# Side-chain choices for a minibinder against CqsS

A helical tyrosine, flanked by leucine, proline and lysine side chains, marks this site on the CAI-1 autoinducer sensor kinase/phosphatase CqsS from Bacteroidota.

The target sequence, possibly a single domain of the protein: MENTILKGKKILIVEDDLPSRLYLNKILEKTGAILINAGDGGEAVIMAEKNPDIALILLDIQLPGLNGYAAATKIKKSGHKGKIVAQTAYSLADDLEKIRSSDFDDYIIKPIYPDQLIEKISTIIAKANLVI

The starting minibinder, 83 residues long: MRERILRVLEDMVEHPDLEEYAEEARRRLREIVDGVTDEEIEEIFEELSDKYEGPEGFFRIYQAFKVLVEAVEEDREEARRRQ

The predicted pose of the binder on its target:
């Protein structure tokens, strides 16, 4: 399903789990977005630095090596303008508050459904585009 | 090997209670995934994604693939220990 808001936008998917990576890429490729992948937090920081025009970074909190919280902090401190959306399996109030107090711009709770993912990231990118 | 893996995954996707069948599917997969490559796993994913349309079917493929990758990782770990 094509999505005019996401078409041509660069999205960085940060996921170390092959089934999850294939799934997220397959959902988003139908939108016409340009997809960039990283398998760990260190690679995510490198890819964000190399691609300042990434509009949205979909970032798994639990990554090998540099975890998702640390990666988000490094990306934000570098001055990157892309929105960082956390992927989390945790829905308890304390866990979500930790995400809200961090360098993430928003979050999505697993299991991630195709329509919910597309709607969430489209809304975030649309709001970012209201800057004149 | 590809066809046998596909058959187990299709059985899982089409099963009325995927979670109930997952343990049996994992056992079936462990017997047949020896030597499967990441490239072959990706090809199998694309083939199933073309067959099962819509958000619900696609999510079930994702669930089935988590079981497949777990079986493959267990097989690879066991193979390393035998060396």

That tyrosine is Y23. In the starting model, binder helix 3 lay against target L22 and K26, while helix 4 covered P19, S20 and Y23 and reached the loop residues D17, P111 and Y113. None of these binders was made or assayed, so all structures and outcomes are computed predictions. Each variant was compared with the best design up to that point, called the template.

## 1. E53P

With E53P, the binder was expected to bind more tightly. Position 53 lies in the binder loop leading into helix 4, and neither side chain kept up any contact with the target. Elsewhere, binder I41 met target L18, and binder F58 left target I27. Proline may have helped by stiffening the loop, although the contacts alone do not explain the gain. This variant became the template.

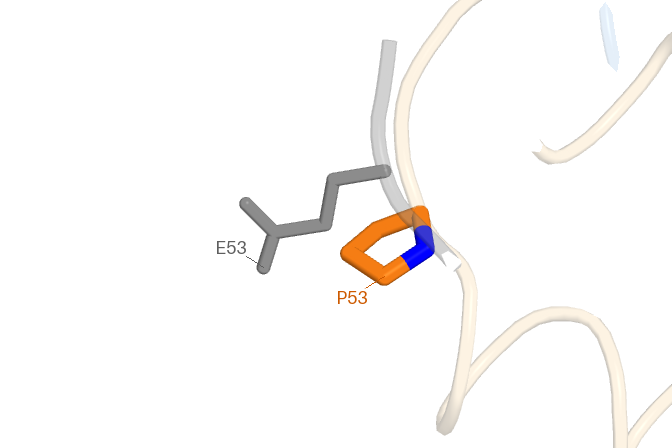
Close-up of E53P, with the old side chain gray and the new one orange; target residues, blue in close-ups, are too distant to be drawn here. Dashes in these pictures mark polar contacts in a single prediction; only those that persist from model to model count as bonds in the text.

## 2. K66E

Versus the template, K66E was predicted to bind far worse. The lysine, on binder helix 4, had formed a salt bridge with target D17 and rested against P19. With glutamate there, the binder could not be placed reliably on the target. Reversing the charge would set one carboxylate opposite another, so repulsion from D17 is the likely cause. The template kept K66.

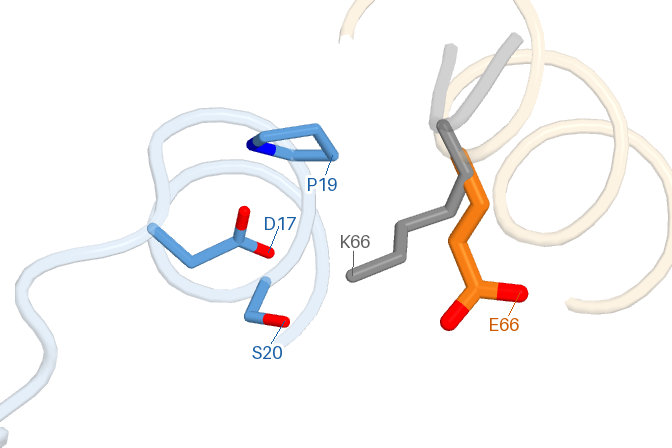
Close-up of K66E with target D17, P19 and S20.

## 3. F45I

The F45I variant showed much poorer predicted binding. From binder helix 3, the phenylalanine had lain against target L22 and K26, whose long aliphatic stem can serve as a hydrophobic surface. The variant had no trustworthy bound arrangement. Isoleucine is shorter and branches next to the backbone, so it probably could not cover this patch as the flat ring had. F45 stayed.

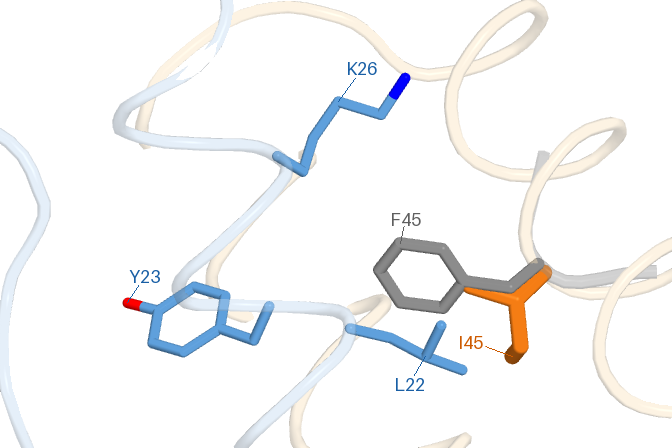
Close-up of F45I, laid onto the earlier design's pose, with target L22, Y23 and K26.

## 4. F59L

The modelled interaction made by the F59L variant lost strength against the template. In the template model, F59 on binder helix 4 touched target Y23, P111 and Y113, whereas leucine retained only Y113. Aromatic rings sit well against both proline and tyrosine, and the smaller, forked leucine presumably filled the space between the target's helix and loop less well. The mutation was dropped.

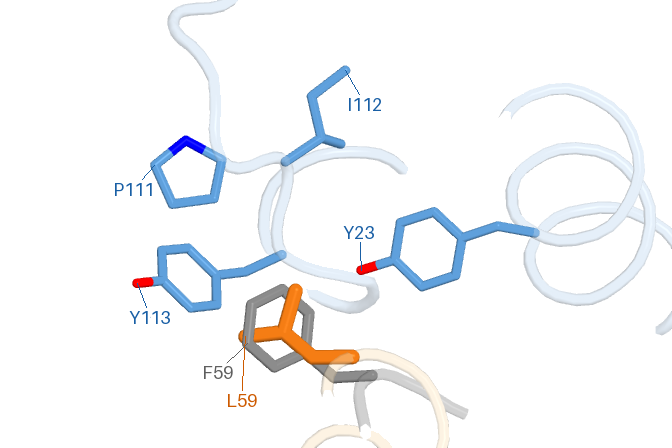
Close-up of F59L with target Y23, P111, I112 and Y113.

## 5. F65L

As a variant of the template, F65L was predicted to be a much stronger binder of the target. Both side chains, on binder helix 4, leaned on target P19. Binder F45 picked up target Y23, while the salt bridge from binder K66 to target D17 disappeared.

That exchange does not obviously account for so large a gain. One possibility is that the ring was too bulky beside P19 and leucine let the helices settle more comfortably. The template now carried E53P/F65L.

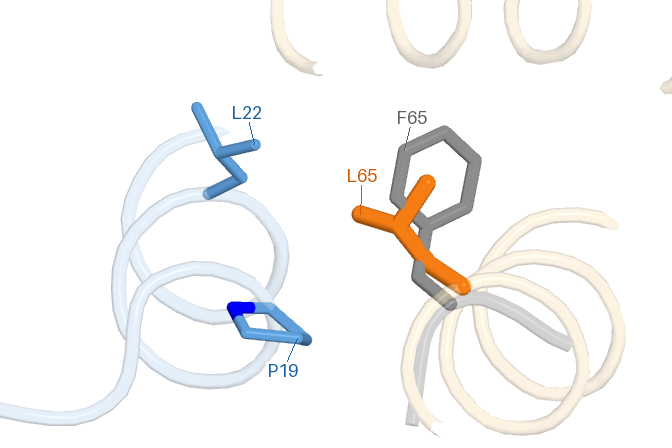
Close-up of F65L with target P19 and L22.

## 6. A22K

With A22K in place, the binder was computed to hold the target about as well as the template did. Binder position 22 is on helix 2, away from the interface, and neither alanine nor lysine engaged the target. Binder S49 lost its contact with target K26, at no evident cost. The mutation was not carried forward.

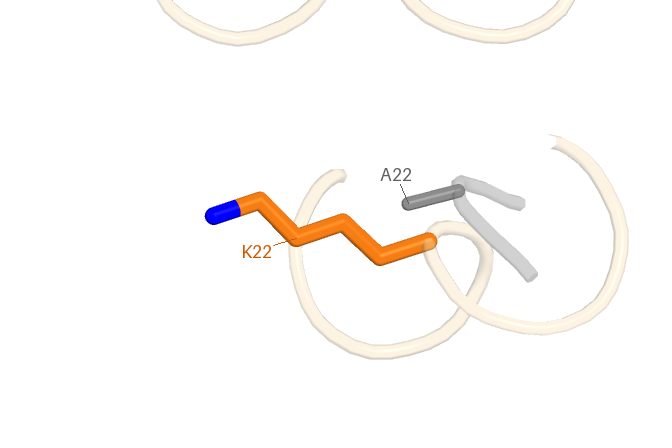
Close-up of A22K, with no target residue near enough to be drawn.

## 7. F59I

With F59I, the binder was expected to bind less tightly. On helix 4, isoleucine preserved the phenylalanine's contact with target Y113 but exchanged P111 for Y23. As with leucine, hydrophobicity alone was not enough, which suggests that a compact, branched side chain is the wrong shape for this surface. The template kept F59.

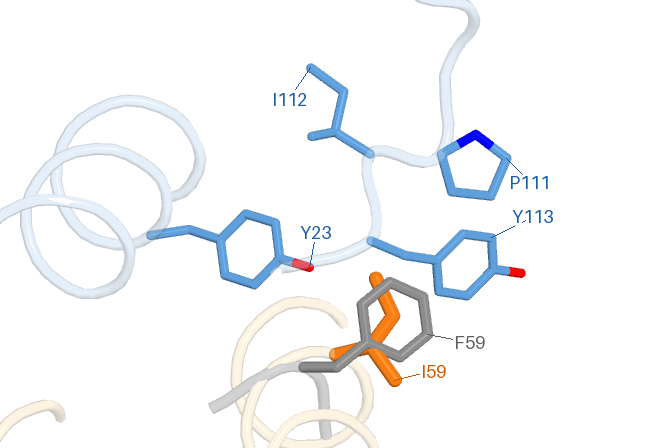
Close-up of F59I with target Y23, P111, I112 and Y113.

## 8. E46D

Versus the template, E46D bound worse in the prediction. The glutamate on binder helix 3 had made a salt bridge with target K26, but aspartate only grazed that lysine. The two acids carry the same charge and differ by a methylene, so the loss most likely came down to reach. E46 was retained.

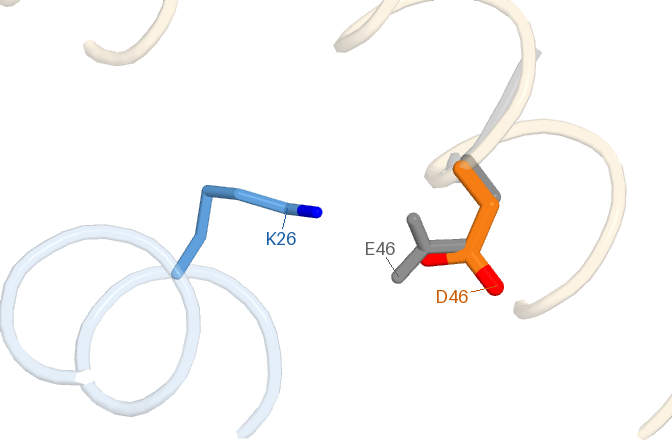
Close-up of E46D with target K26.

## 9. S49D

The S49D variant showed far poorer computed binding. The serine on binder helix 3 had sat against target K26, and aspartate turned this into a salt bridge. Meanwhile, binder P55 came away from target P114, and binder F58 regained target I27.

A new ion pair need not be a net gain. Target K26 already had binder E46 as a partner, and another carboxylate one helical turn away may have been costly to desolvate or may have shifted the binder. The serine stayed.

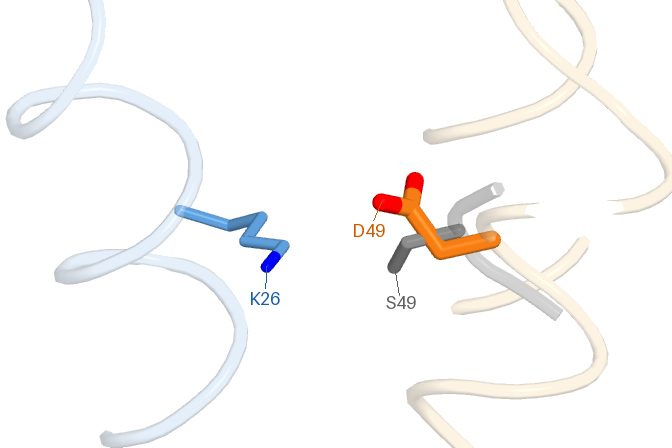
Close-up of S49D with target K26.

## 10. F59V

The predicted interaction of the F59V variant lost a great deal of strength against the template. Valine on binder helix 4 kept target Y113 and touched P114 in place of P111. Binder F45 lost target Y23, binder L65 met target L22, and binder E46 came near the similarly charged target E29. Valine was the smallest residue yet tried here, and these scattered changes suggest that the interface shifted around an underfilled space. It was not kept.

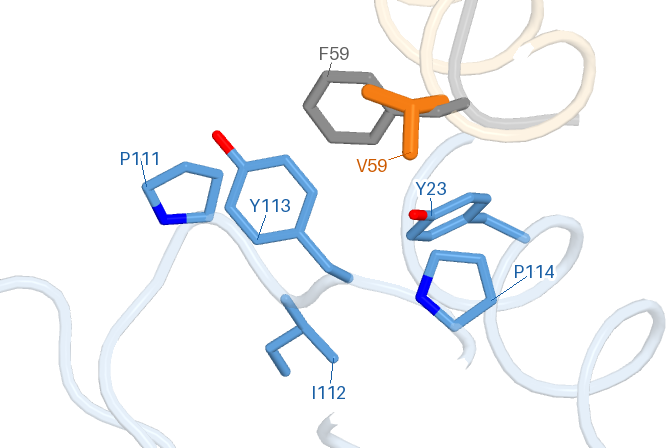
Close-up of F59V with target Y23, P111, I112, Y113 and P114.

## 11. F45R

As a variant of the template, F45R was modelled as a far weaker binder. The ring on binder helix 3 had been in contact with target L22, Y23 and K26, and with arginine no dependable docking emerged. Arginine has ample length, but it would bring a positive charge onto a largely nonpolar patch beside a target lysine, a plausible reason for the loss. F45 remained.

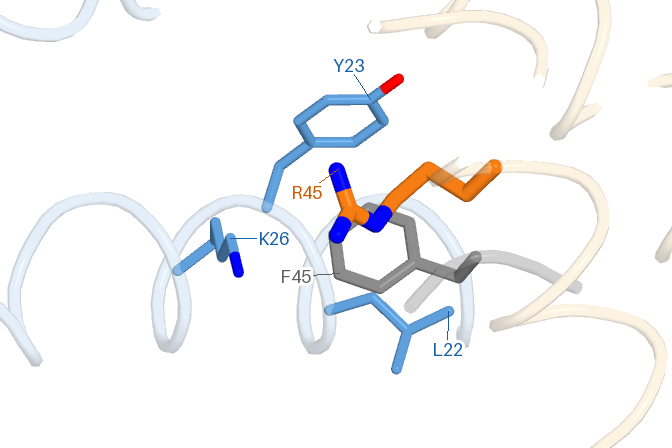
Close-up of F45R with target L22, Y23 and K26.

## 12. E42Y

Carrying E42Y, the binder was predicted to hold the target much more loosely. Glutamate and tyrosine both lay against target L22 from binder helix 3, but the neighboring binder F45 lost target Y23. The bulky new ring may have disturbed the local fit, though so modest a change in contacts leaves the size of the drop unexplained. The template kept E42.

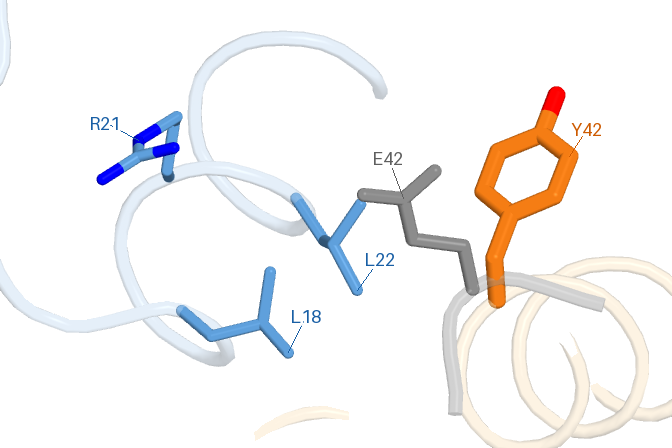
Close-up of E42Y with target L18, R21 and L22.

## 13. Y62N

With Y62N, the binder was expected to bind far less tightly. The tyrosine on binder helix 4 had spread across target P19, S20 and Y23 and hydrogen bonded to S20. Asparagine reached only Y23. Binder K66 formed its own hydrogen bond to target S20, but this apparently could not replace a side chain offering both a broad ring and a well-placed polar group. Y62 was retained.

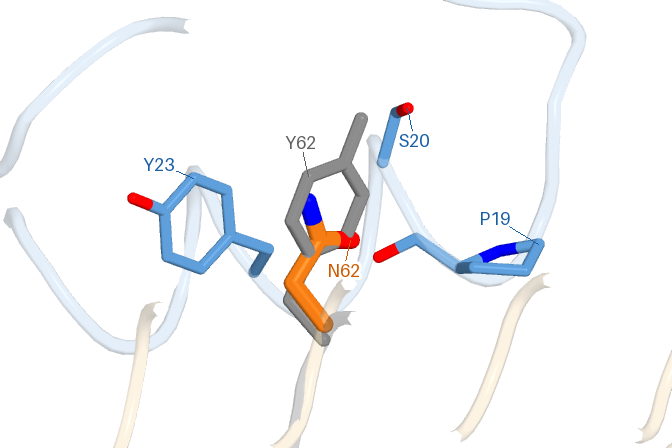
Close-up of Y62N with target P19, S20 and Y23.

## 14. F58L

Versus the template, F58L was computed to bind better. Leucine on binder helix 4 kept the phenylalanine's contacts with target Y23 and K26 and added I27. It may have nested more neatly against this stretch of target helix, enough to outweigh the loss of contact between binder F45 and target Y23 and between binder S49 and target K26. The template became E53P/F58L/F65L.

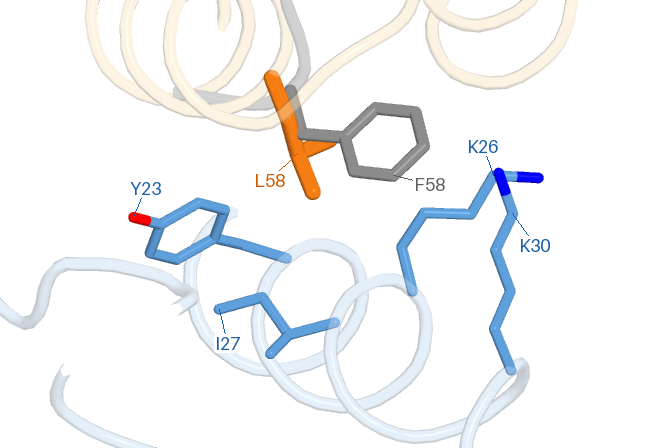
Close-up of F58L with target Y23, K26, I27 and K30.

## 15. F59M

The F59M variant showed essentially unchanged predicted binding. Methionine on binder helix 4 gave up target P111, kept Y113 and added Y23 and P114.

Leucine, isoleucine and valine had also lost P111, so that loss alone cannot explain their poorer showing. More probably, a long, flexible chain could span the space much as the ring did, although methionine was tried on a later template. With no clear gain, F59 stayed.

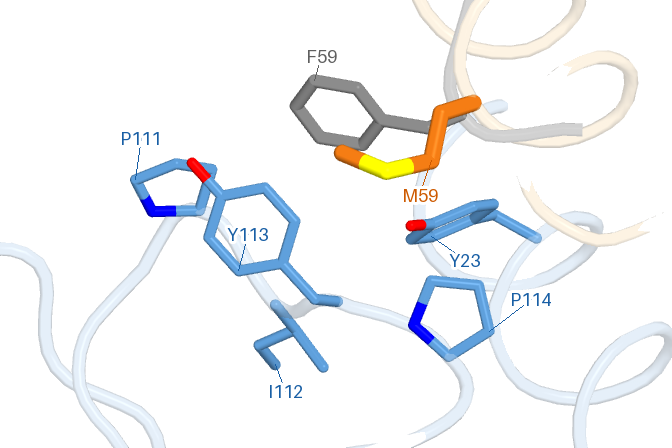
Close-up of F59M with target Y23, P111, I112, Y113 and P114.

## 16. F45L

The computed interaction made by the F45L variant lost strength against the template. Leucine on binder helix 3 held on to target L22 but no longer reached K26. Binder L65 also slipped off target P19, and binder E46 approached the negative charge of target E29. Unlike isoleucine and arginine, leucine still gave a defined complex, but it seemed to cover only part of the ring's footprint. The template was unchanged.

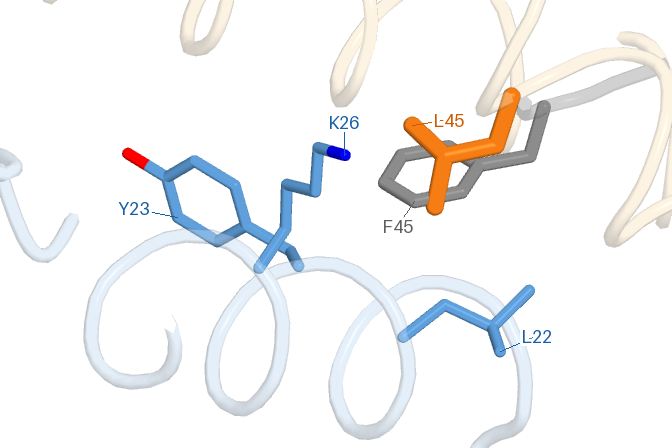
Close-up of F45L with target L22, Y23 and K26.

## 17. V13I

As a variant of the template, V13I was predicted to be about as effective a binder. Position 13 is on binder helix 1, where neither residue had a lasting contact with the target. Binder F45 regained target Y23 without apparent benefit. A neutral result is reasonable for a methylene added away from the interface, and the mutation was not adopted.

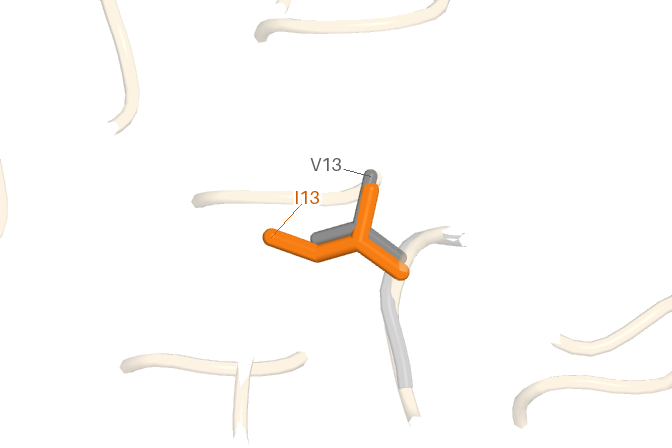
Close-up of V13I, with no target residue near enough to be drawn.

## 18. P55W

Carrying P55W, the binder was expected to hold the target much as the template did. Near the start of binder helix 4, proline had touched only target P114. Tryptophan kept that contact, extended to I27, K30 and I118, and hydrogen bonded to D115. The larger footprint brought no clear advantage, perhaps because it was offset by losing a rigid residue well suited to a helix's first turn. P55 stayed.

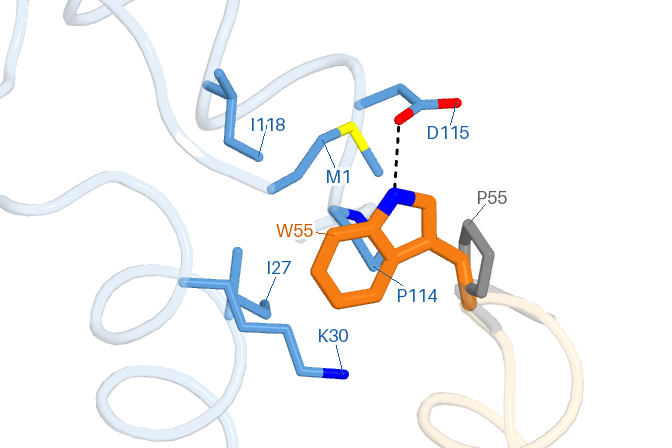
Close-up of P55W with target M1, I27, K30, P114, D115 and I118.

## The final design and what the target wants

The best design overall was E53P/F58L/F65L, predicted to bind far better than the start. Its interface was modelled with confidence, with binder D38 and I41 against target L18 and the salt bridge from binder K66 to target D17 present again.

Its sequence: MRERILRVLEDMVEHPDLEEYAEEARRRLREIVDGVTDEEIEEIFEELSDKYPGPEGLFRIYQALKVLVEAVEEDREEARRRQ

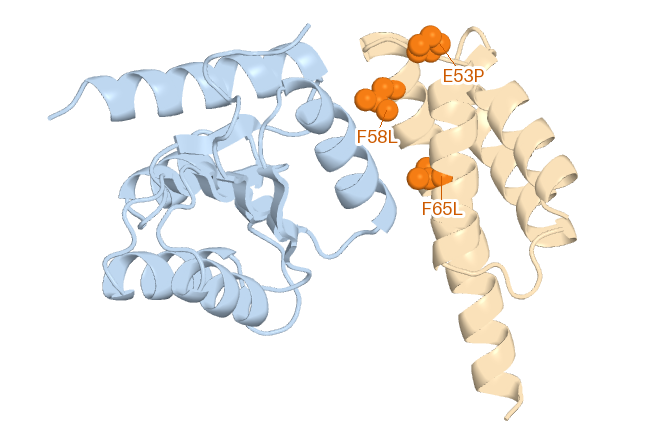
The whole final complex, with the target pale blue, the binder pale orange and the side chains of E53P/F58L/F65L as orange spheres.

The predictions favored a largely hydrophobic face on binder helices 3 and 4, with rings at particular places. These were F45 over target L22 and K26, Y62 across target P19, S20 and Y23, and F59 against target P111 and Y113, where methionine was the only comparable substitute tried. At binder positions 58 and 65 they preferred leucine to phenylalanine, most strongly at 65, opposite target P19. They also favored proline in the binder loop at 53, while position 55 accepted either proline or tryptophan.

Around that face, the predictions favored complementary charges with enough reach: glutamate at binder 46 for target K26, and lysine at binder 66 near target D17. The things to avoid on the binder were aspartate at 46 or 49, glutamate at 66, arginine at 45, tyrosine at 42, asparagine at 62, and branched aliphatic side chains in place of the rings at 45 and 59.